The target was a sporulation protein from Bacillales.

Target sequence: MDKTLGYLREILSNYNDGHNEGRQIYHKLSEGNFTSEGDFVRHLNQKEINFLNKILPNEINYAKEEQDEKRAHELNEVFELLY

Starting antibody Fv, with the heavy chain (HC) and light chain (LC) each numbered sequentially: VH: EVQLQQPGPVLVKPGPSVKISCKASGFTFTDYAMHWVKQSHGKSLEWIGLVITVNGMAYYNQQFKGKATLTVDTSSSTAYMDLNSLTSEDSAVYYCTRHENNDTELAVWGTGTTVTVSS VL: QIVLTQSPALMAASPGEKVTITCSVSSSSKYDDLHWYQQKSETSPKPWIYGTSNLASGVPVRFSGSGSGTSYSLTISSMEAEDAATYYCQQRDGKLDTFGGGTKLEIK

A model of the two together, with the target as the first chain:
Amino acid sequence: MDKTLGYLREILSNYNDGHNEGRQIYHKLSEGNFTSEGDFVRHLNQKEINFLNKILPNEINYAKEEQDEKRAHELNEVFELLY
Amino acid sequence: EVQLQQPGPVLVKPGPSVKISCKASGFTFTDYAMHWVKQSHGKSLEWIGLVITVNGMAYYNQQFKGKATLTVDTSSSTAYMDLNSLTSEDSAVYYCTRHENNDTELAVWGTGTTVTVSS
Amino acid sequence: QIVLTQSPALMAASPGEKVTITCSVSSSSKYDDLHWYQQKSETSPKPWIYGTSNLASGVPVRFSGSGSGTSYSLTISSMEAEDAATYYCQQRDGKLDTFGGGTKLEIK
């Protein structure tokens, strides 16, 4: 699995309960054989993209507040590919 | 039918600001980013910026930072662009446009709003 | 921020001539895609070619697109009068988009 997508999968484990899109994306990451974050994003539907657009700003900010610069950077690499 | 409706021509004086609307219909507004493009008479297209409608975050071409402010009102499915400190250099047609399915193609274009700044 | 350079800025072609318009990109984008738009006077741009080589709906098959990396082109195999227009290339780099300067194509 791509290193960036590994960070994404890790945070999505916190959204399994009560979030259909969180479970769907987690499942795609676990079953998919994506070679890059760009390859992954092209396989998302609009509901999944909207979900990531809602949660990633907060997760990136949280990583920055924890001084986890690597996590903040890798999550932002995914976020930069979303509209 | 997917549409982006913009107001007709506006004539304004230098100095104040103008706010241009882009009313979306025929699609789920929060599923897309809304882009804005400037075209001065007889000139090329200039990308101004976008707003991600679901979270309200805006991103700008460096040339337009401080000039343009992009916002959305999701309850009315409307995007807005505010141009401040108007000069004759701001006279142009302004388009709103929408991408296709998180693709980079700008597939749907608004009707365009001609802004004329005259002293 | 990437720069798209179109060439030529202005050209004319007779009916039946082959036309090639180029778009050079200052650096490769992560998407490796480039889009083309056709614009006729006093109207909004129309999607024409997307993803480098895919024709938008209703675009005649005499149009084609090609390229990769930093060099892309739009080709008309046989010019027709209705092809007279301005053509713009566009590419995304992250959250930012950029248009080329345009190529105005006239009919002789």
């Amino acid at each position: 699995m791509d290193k960036t997508l590994g960070y994404l999968r890790e945070i999505l484990s916190n959204y399994n309960d009560g979030h259909n899109e969180g479970r769907q994306i987690y499942h795609k990451l676990s079953e998919g054989n994506f070679t890059s974050e760009g390859d992954f994003v092209r396989h998302l539907n609009q509901k999944e993209i909207n979900f990531l657009n809602k949660i990633l700003p907060n997760e990136i900010n949280y990583a920055k507040e924890e001084q986890d610069e690597k996590r903040a950077h890798e999550l932002n690499e995914v976020f930069e590919l979303l509209y | 039918e997917v549409q982006l409706q913009q107001p007709g021509p506006v004539l304004v004086k230098p100095g104040p600001s103008v706010k241009i609307s882009c009313k979306a219909s025929g699609f789920t507004f929060t599923d897309y980013a809304m882009h804005w493009v400037k075209q001065s008479h007889g000139k090329s297209l200039e990308w101004i910026g976008l707003v991600i409608t679901v979270n309200g975050m805006a991103y700008y071409n460096q040339q337009f930072k401080g000039k343009a402010t992009l916002t959305v009102d999701t309850s009315s499915s409307t995007a807005y662009m505010d141009l401040n400190s108007l000069t004759s250099e701001d006279s142009a047609v302004y388009y709103c446009t929408r991408h296709e399915n998180n693709d980079t193609e700008l597939a749907v274009w608004g009707t365009g709003t001609t802004v004329t700044v005259s002293s | 921020q990437i720069v798209l350079t179109q060439s030529p800025a202005l050209m004319a072609a007779s009916p039946g001539e082959k036309v090639t318009i180029t778009c050079s990109v200052s650096s490769s984008s992560k998407y490796d895609d480039l889009h083309w738009y056709q614009q006729k006077s006093e109207t909004s741009p129309k999607p024409w070619i997307y993803g480098t080589s895919n024709l938008a709906s209703g675009v005649p098959v005499r149009f084609s697109g090609s390229g990769s990396g930093t060099s892309y082109s739009l080709t008309i195999s046989s010019m027709e009068a209705e092809d007279a227009a301005t053509y713009y290339c566009q590419q995304r780099d992250g959250k930012l988009d950029t248009f080329g300067g345009g190529t105005k194509l006239e009919i002789k």

All structures were computed, and every effect on binding was judged from those predictions rather than measured.

## Mutant 1: HC His99 and Asn101

With HC His99 to Ser and HC Asn101 to Gln, both in CDR-H3, the mutant ranked worse than the starting design, which served as the reference. HC His99 had packed against target Tyr83, while HC Asn101 only grazed target Gln46. The mutant could not be placed reliably, so its contacts were unknown, but losing a ring beside the tyrosine was a plausible cost.

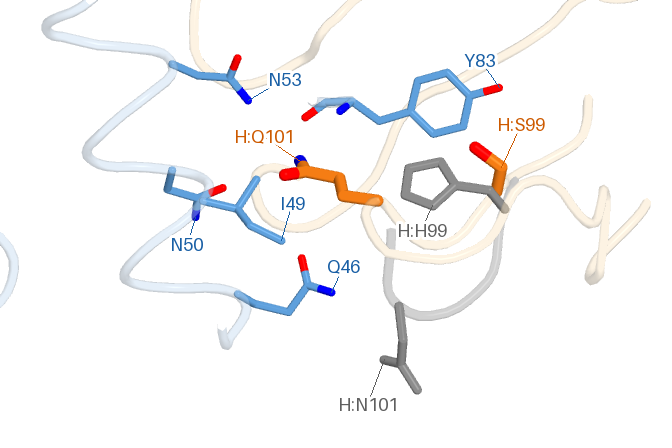
HC His99 to Ser and Asn101 to Gln overlaid on the reference pose near target Gln46 and Tyr83, with old side chains gray, new ones orange and target residues blue. These views use one predicted model apiece and draw its polar contacts as dashes; the discussion ignores those that don't recur across predictions.

## Mutant 2: HC Ile52 and Asn102

Predicted affinity fell with HC Ile52 to Thr and HC Asn102 to Val. The isoleucine, in CDR-H2, had rested against target Asn53 and Tyr83; the asparagine had brushed target Val41, Gln46 and Ile49. No dependable pose emerged. The smaller, more polar threonine may have packed less well, though either edit could have been responsible.

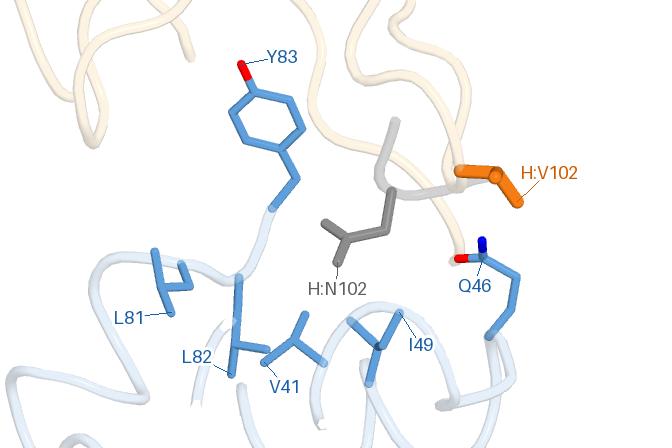
HC Asn102 to Val overlaid on the reference pose near target Val41, Gln46 and Ile49.

## Mutant 3: HC Asn55 and Asp103

HC Asn55 to Asp with HC Asp103 to Glu ranked far worse. HC Asn55 had hydrogen-bonded to the backbone of target Asn53, whereas HC Asp103 had only skimmed target Tyr83. The new binding geometry was uncertain. Aspartate lacks asparagine's amide donor, so it may have been unable to keep that bond.

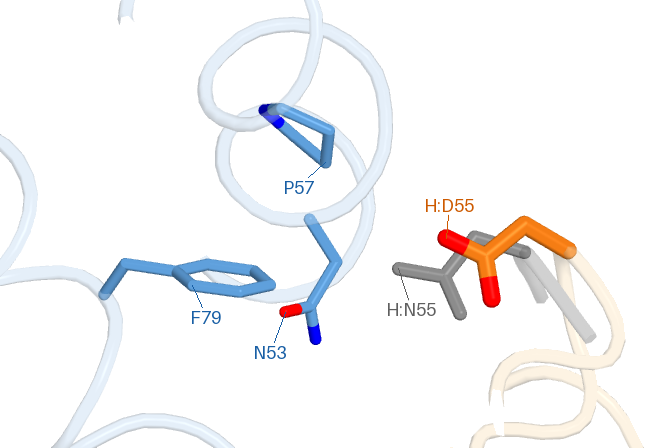
HC Asn55 to Asp overlaid on the reference pose near target Asn53, Pro57 and Phe79.

## Mutant 4: HC Ile52 and Val54

The CDR-H2 edits HC Ile52 to Phe and HC Val54 to Thr lowered predicted affinity. HC Val54 had lain against Asn50 and Lys54 on a target helix, beside the contact of HC Ile52 with target Asn53. The complex was not modelled convincingly. A bulky ring might have crowded this patch, or a hydroxyl might have suited it less than valine's methyl.

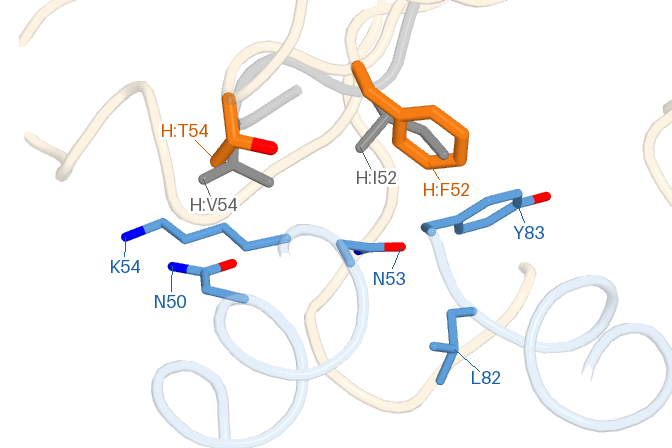
HC Ile52 to Phe and Val54 to Thr overlaid on the reference pose near target Asn50, Asn53, Lys54 and Tyr83.

## Mutant 5: HC Leu50 and LC Asp97

Pairing HC Leu50 to Val with LC Asp97 to Glu left the ranking about level, and the reference stayed. Like their predecessors, the valine packed against target Tyr83 and the glutamate hydrogen-bonded to it. HC contacts with target Asn50, Asn53 and Lys54 thinned. Both edits conserved side-chain chemistry, which probably explained the tolerance.

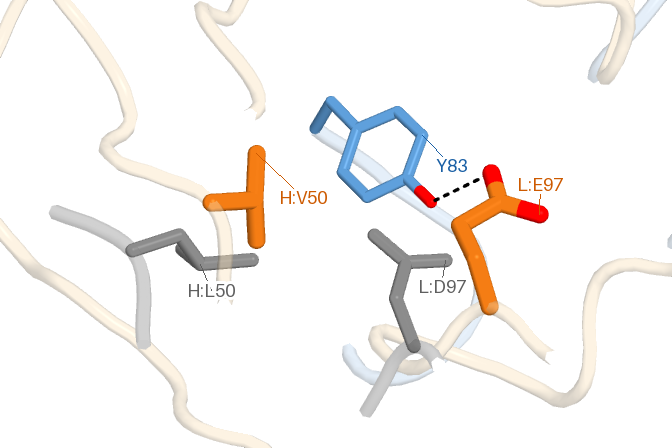
HC Leu50 to Val and LC Asp97 to Glu beside target Tyr83.

## Mutant 6: HC Val54 and LC Lys30

Predicted affinity was essentially unchanged by HC Val54 to Leu and LC Lys30 to Arg, and neither was kept. Leucine preserved the packing on target Asn50 and Lys54. Arginine, in CDR-L1, retained lysine's salt bridge to target Glu77 and contact with Leu81, and added a bridge to Glu80. However, HC Ala33, His35 and Leu50 lost their packing on target Tyr83, perhaps offsetting the gains.

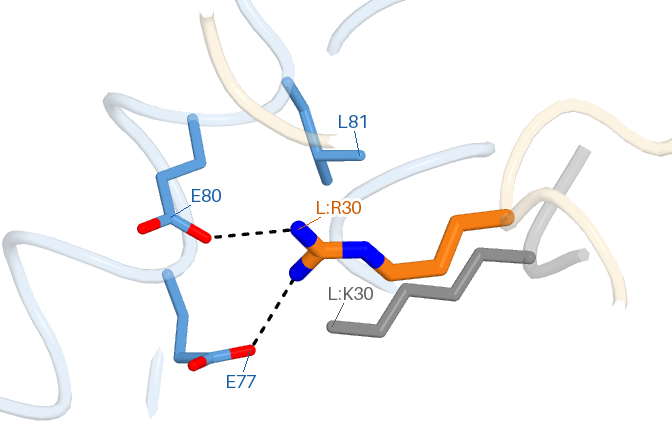
LC Lys30 to Arg beside target Glu77, Glu80 and Leu81.

## Mutant 7: HC Tyr59 and LC Arg92

The mutant carrying HC Tyr59 to Leu and LC Arg92 to Glu ranked worse. The tyrosine had only glanced off target Phe79, but the arginine, in CDR-L3, had hydrogen-bonded to the backbone of target Leu81 and to Tyr83, against which it also packed. Although the new pose was unreliable, removing those donors and adding negative charge near an acidic stretch seemed the likelier cause.

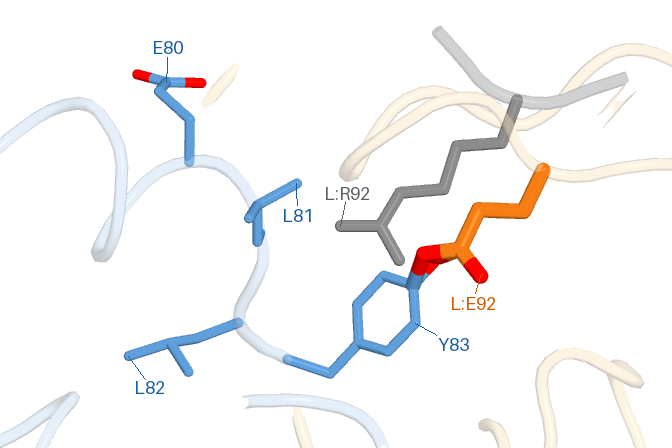
LC Arg92 to Glu near target Glu80, Leu81, Leu82 and Tyr83.

## Mutant 8: HC Asn55 and LC Lys30

HC Asn55 to His and LC Lys30 to Gly together reduced predicted affinity. Glycine had no side chain to bridge to target Glu77 or cover Leu81, and histidine may have fitted the backbone bond at target Asn53 poorly. No trustworthy complex was available to distinguish these explanations.

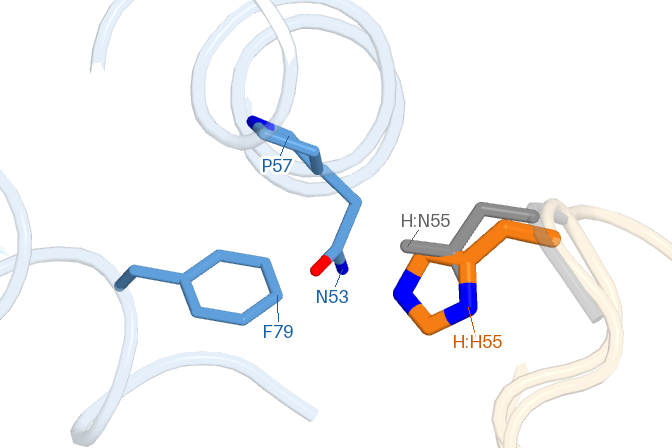
HC Asn55 to His near target Asn53, Pro57 and Phe79.

## Mutant 9: LC Tyr31 and Arg92

Predicted affinity fell sharply after LC Tyr31 to Gly and LC Arg92 to Tyr. LC Tyr31 had packed against target Leu81 and used its own backbone to bond to target Arg42. The mutant's placement was unresolved, but it presumably gave up both that packing and the arginine's bonds to the target's last residues.

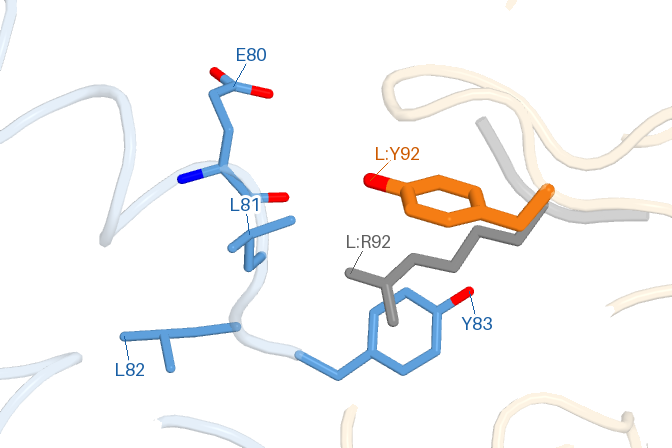
LC Arg92 to Tyr overlaid on the reference pose near target Leu81, Leu82 and Tyr83.

## Mutant 10: HC Asn55 and LC Asp33

With HC Asn55 to Ser and LC Asp33 to Glu, the design ranked worse. Serine may have been too short to reach the backbone of target Asn53, while the longer glutamate could have disturbed the aspartate's salt bridge to target Arg42. The modelled pose was too doubtful to confirm either idea.

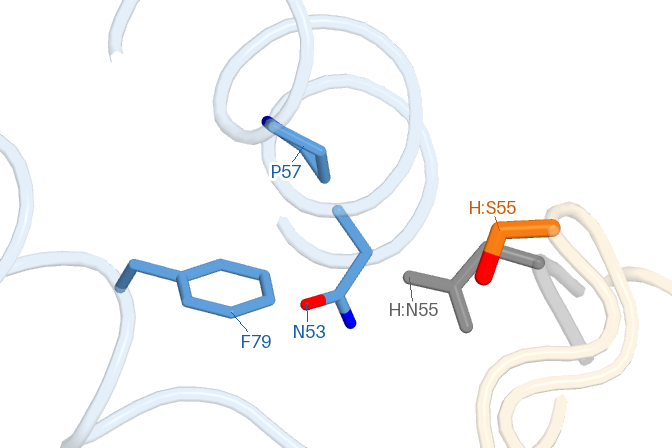
HC Asn55 to Ser near target Asn53, Pro57 and Phe79.

## Mutant 11: HC Ala33 and Asp103

HC Ala33 to Ile and HC Asp103 to Ser raised predicted affinity, and this mutant became the reference. Isoleucine, in CDR-H1, packed against target Tyr83 as alanine had, but offered more nonpolar surface. Serine still only skimmed that residue, while removing a charge beside it. Either could have helped.

Elsewhere, HC Ile52 gained packing on target Phe79, and LC Tyr31 on target Tyr83. HC His35 lost its contact with that tyrosine, and the bonds from HC Thr30 and Asp31 to target Asn50 disappeared.

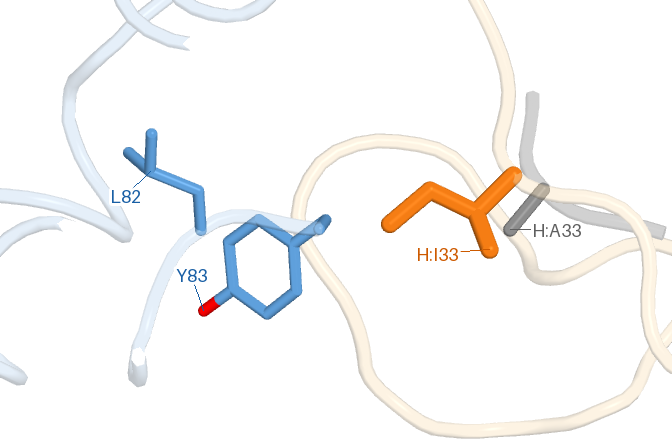
HC Ala33 to Ile beside target Leu82 and Tyr83.

## Mutant 12: HC Val54

On its own, HC Val54 to Ile ranked better and was carried forward. Valine had by now packed against target Asn50, Asn53 and Lys54; isoleucine kept Asn50 and Lys54 only, so the contacts did not explain the gain. A slightly larger, still β-branched nonpolar residue may have fitted the helix more snugly. That would agree with the earlier leucine and threonine mutants, although both carried other edits.

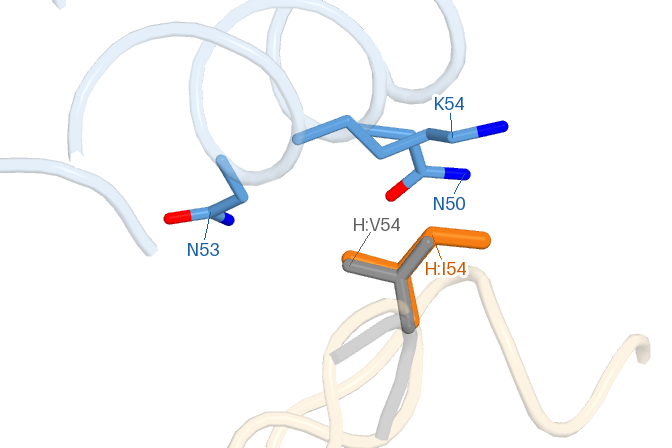
HC Val54 to Ile beside target Asn50, Asn53 and Lys54.

## Mutant 13: HC Asn101 and LC Tyr31

Predicted affinity rose with HC Asn101 to Gln and LC Tyr31 to Gln, and both joined the reference. HC Gln101 remained at the fringe of target Gln46. LC Tyr31 had been bonding to the backbone of target Leu81 and packing against Leu81 and Tyr83; glutamine bonded to the Glu80 backbone instead and kept the Leu81 packing.

LC Lys30 also switched its salt bridge from target Glu77 to Glu80, while HC Asn102 lost bonds to the backbone of target Arg42 and Leu44. The tighter focus on Glu80 may have helped, but neither edit was tested alone.

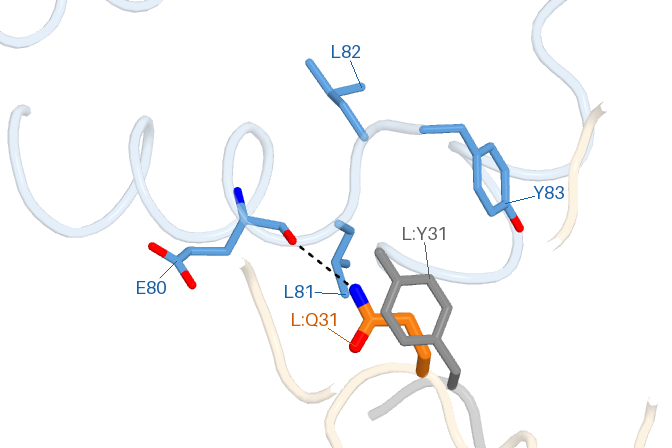
LC Tyr31 to Gln beside target Glu80, Leu81 and Tyr83.

## Mutant 14: HC His99 and Thr104

Combining HC His99 to Ser with HC Thr104 to Gly ranked worse. Both original residues had packed against target Tyr83, and their smaller replacements hardly reached it. HC His35 and Leu50 picked up contact with the tyrosine, but HC Asp31 lost packing on target Gln46 and its bond to Asn50. Together with mutant 1, this suggested that CDR-H3 needed bulk against the ring.

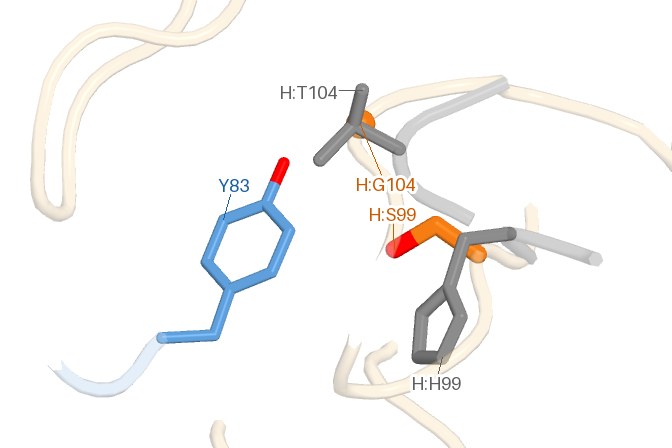
HC His99 to Ser and Thr104 to Gly near target Tyr83, with the earlier binder overlaid on the new pose.

## Mutant 15: LC Asp33

LC Asp33 to Glu made no real difference to predicted affinity and was not adopted. In this reference the aspartate no longer had a stable target partner, and glutamate merely brushed target Tyr83. This pointed toward HC Asn55 to Ser as the problem in mutant 10, though the salt bridge to target Arg42 had still been at stake then.

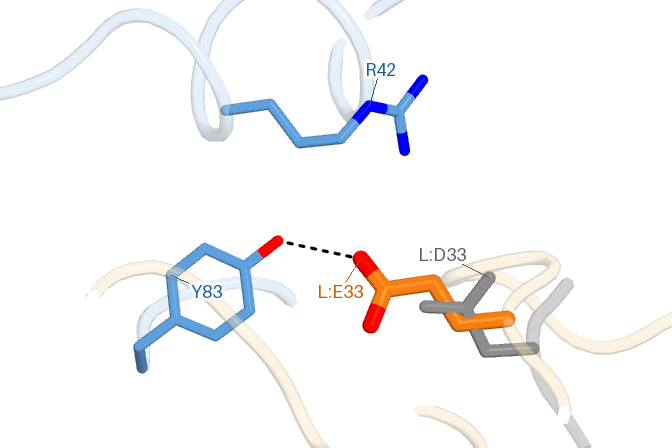
LC Asp33 to Glu near target Arg42 and Tyr83.

## Mutant 16: HC Asn55 and Asn102

The edits HC Asn55 to His and HC Asn102 to Trp ranked far worse, with no credible pose. HC Asn102 had sat lightly against target Leu44, Ile49 and Tyr83, where tryptophan may have been too large. The bond from HC Asn55 to the backbone of target Asn53 was also at risk again. Every mutant replacing HC Asn55 had ranked worse, although always with another edit present.

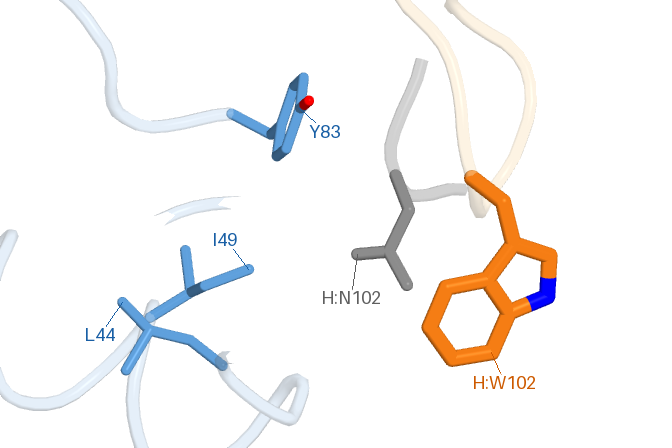
HC Asn102 to Trp overlaid on the reference pose near target Leu44, Ile49 and Tyr83.

## Mutant 17: HC Asp31 and Ser103

A large fall in predicted affinity followed HC Asp31 to Gln and HC Ser103 to Asn. In the reference, the aspartate had packed against target Gln46 and hydrogen-bonded to Asn50; glutamine kept only the bond from its own backbone to Gln46. HC Asn103 stayed marginal to target Tyr83.

Despite some new contacts, HC Met57 lost target Phe79 and LC Lys30 lost its bridge to target Glu80. The short carboxylate probably suited the helix better, although mutant 11 had improved while losing the Asn50 bond, so that bond alone was an unlikely explanation.

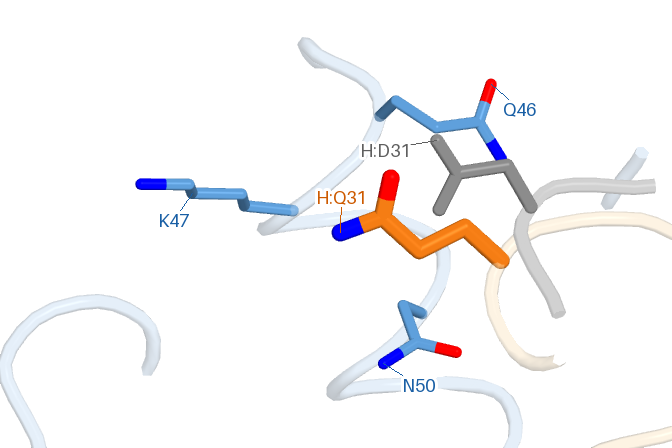
HC Asp31 to Gln beside target Gln46, Lys47 and Asn50.

## Mutant 18: HC Leu106

HC Leu106 to Phe ranked worse. Neither side chain made lasting contact with the target, yet HC Thr104 lost its packing on target Tyr83, which HC Asn102 took up, and HC Met57 lost target Phe79. The larger ring may have acted indirectly by reshaping CDR-H3.

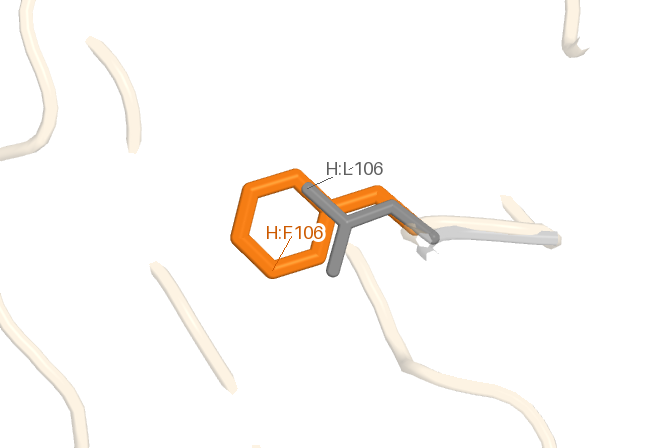
HC Leu106 to Phe, with no target residue close enough to be drawn.

## The resulting design

Mutant 13 was the best overall, ranking far better than the start with a confidently predicted interface. It carried HC Ala33 to Ile, HC Val54 to Ile, HC Asn101 to Gln, HC Asp103 to Ser and LC Tyr31 to Gln.

Final sequence: VH: EVQLQQPGPVLVKPGPSVKISCKASGFTFTDYIMHWVKQSHGKSLEWIGLVITINGMAYYNQQFKGKATLTVDTSSSTAYMDLNSLTSEDSAVYYCTRHEQNSTELAVWGTGTTVTVSS VL: QIVLTQSPALMAASPGEKVTITCSVSSSSKQDDLHWYQQKSETSPKPWIYGTSNLASGVPVRFSGSGSGTSYSLTISSMEAEDAATYYCQQRDGKLDTFGGGTKLEIK

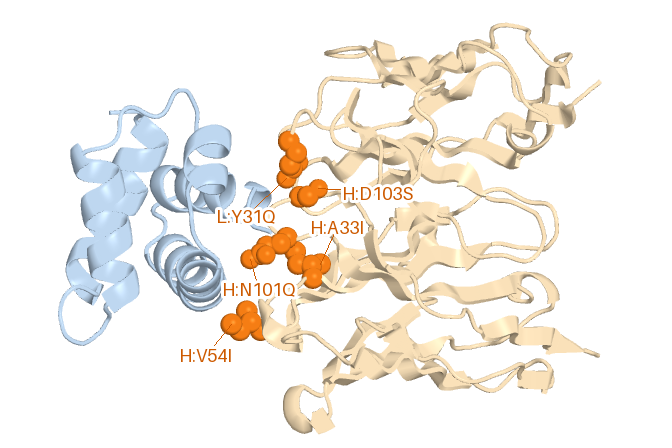
The whole final complex, with the target pale blue, the binder pale orange and side chains differing from the start as orange spheres.

## What the predictions favored

The predictions favored enclosing target Tyr83 with side chains large enough to pack against it: HC Ile33, His99 and Thr104. Along the target helix, they favored a short acid at HC Asp31 for Gln46 and Asn50, branched nonpolar residues at HC Ile52 and Ile54 against Asn50, Asn53 and Lys54, and an amide at HC Asn55 for the Asn53 backbone. HC Met57 supplied a nonpolar cover for target Pro57 and Phe79.

From target Phe79 to Leu82, the preferred partners were positive charges and hydrogen-bond donors. LC Lys30 paired with target Glu80, while LC Gln31, Arg92 and Lys95 bonded to the target backbone.

The models argued against shrinking HC His99 and Thr104, replacing HC Asp31, HC Asn55 or LC Arg92, putting glycine at LC positions 30 or 31, and placing large aromatic rings at HC positions 52, 102 or 106. Most of these cautions came from paired edits; only the gain from HC Ile54 and the penalty from HC Phe106 were isolated.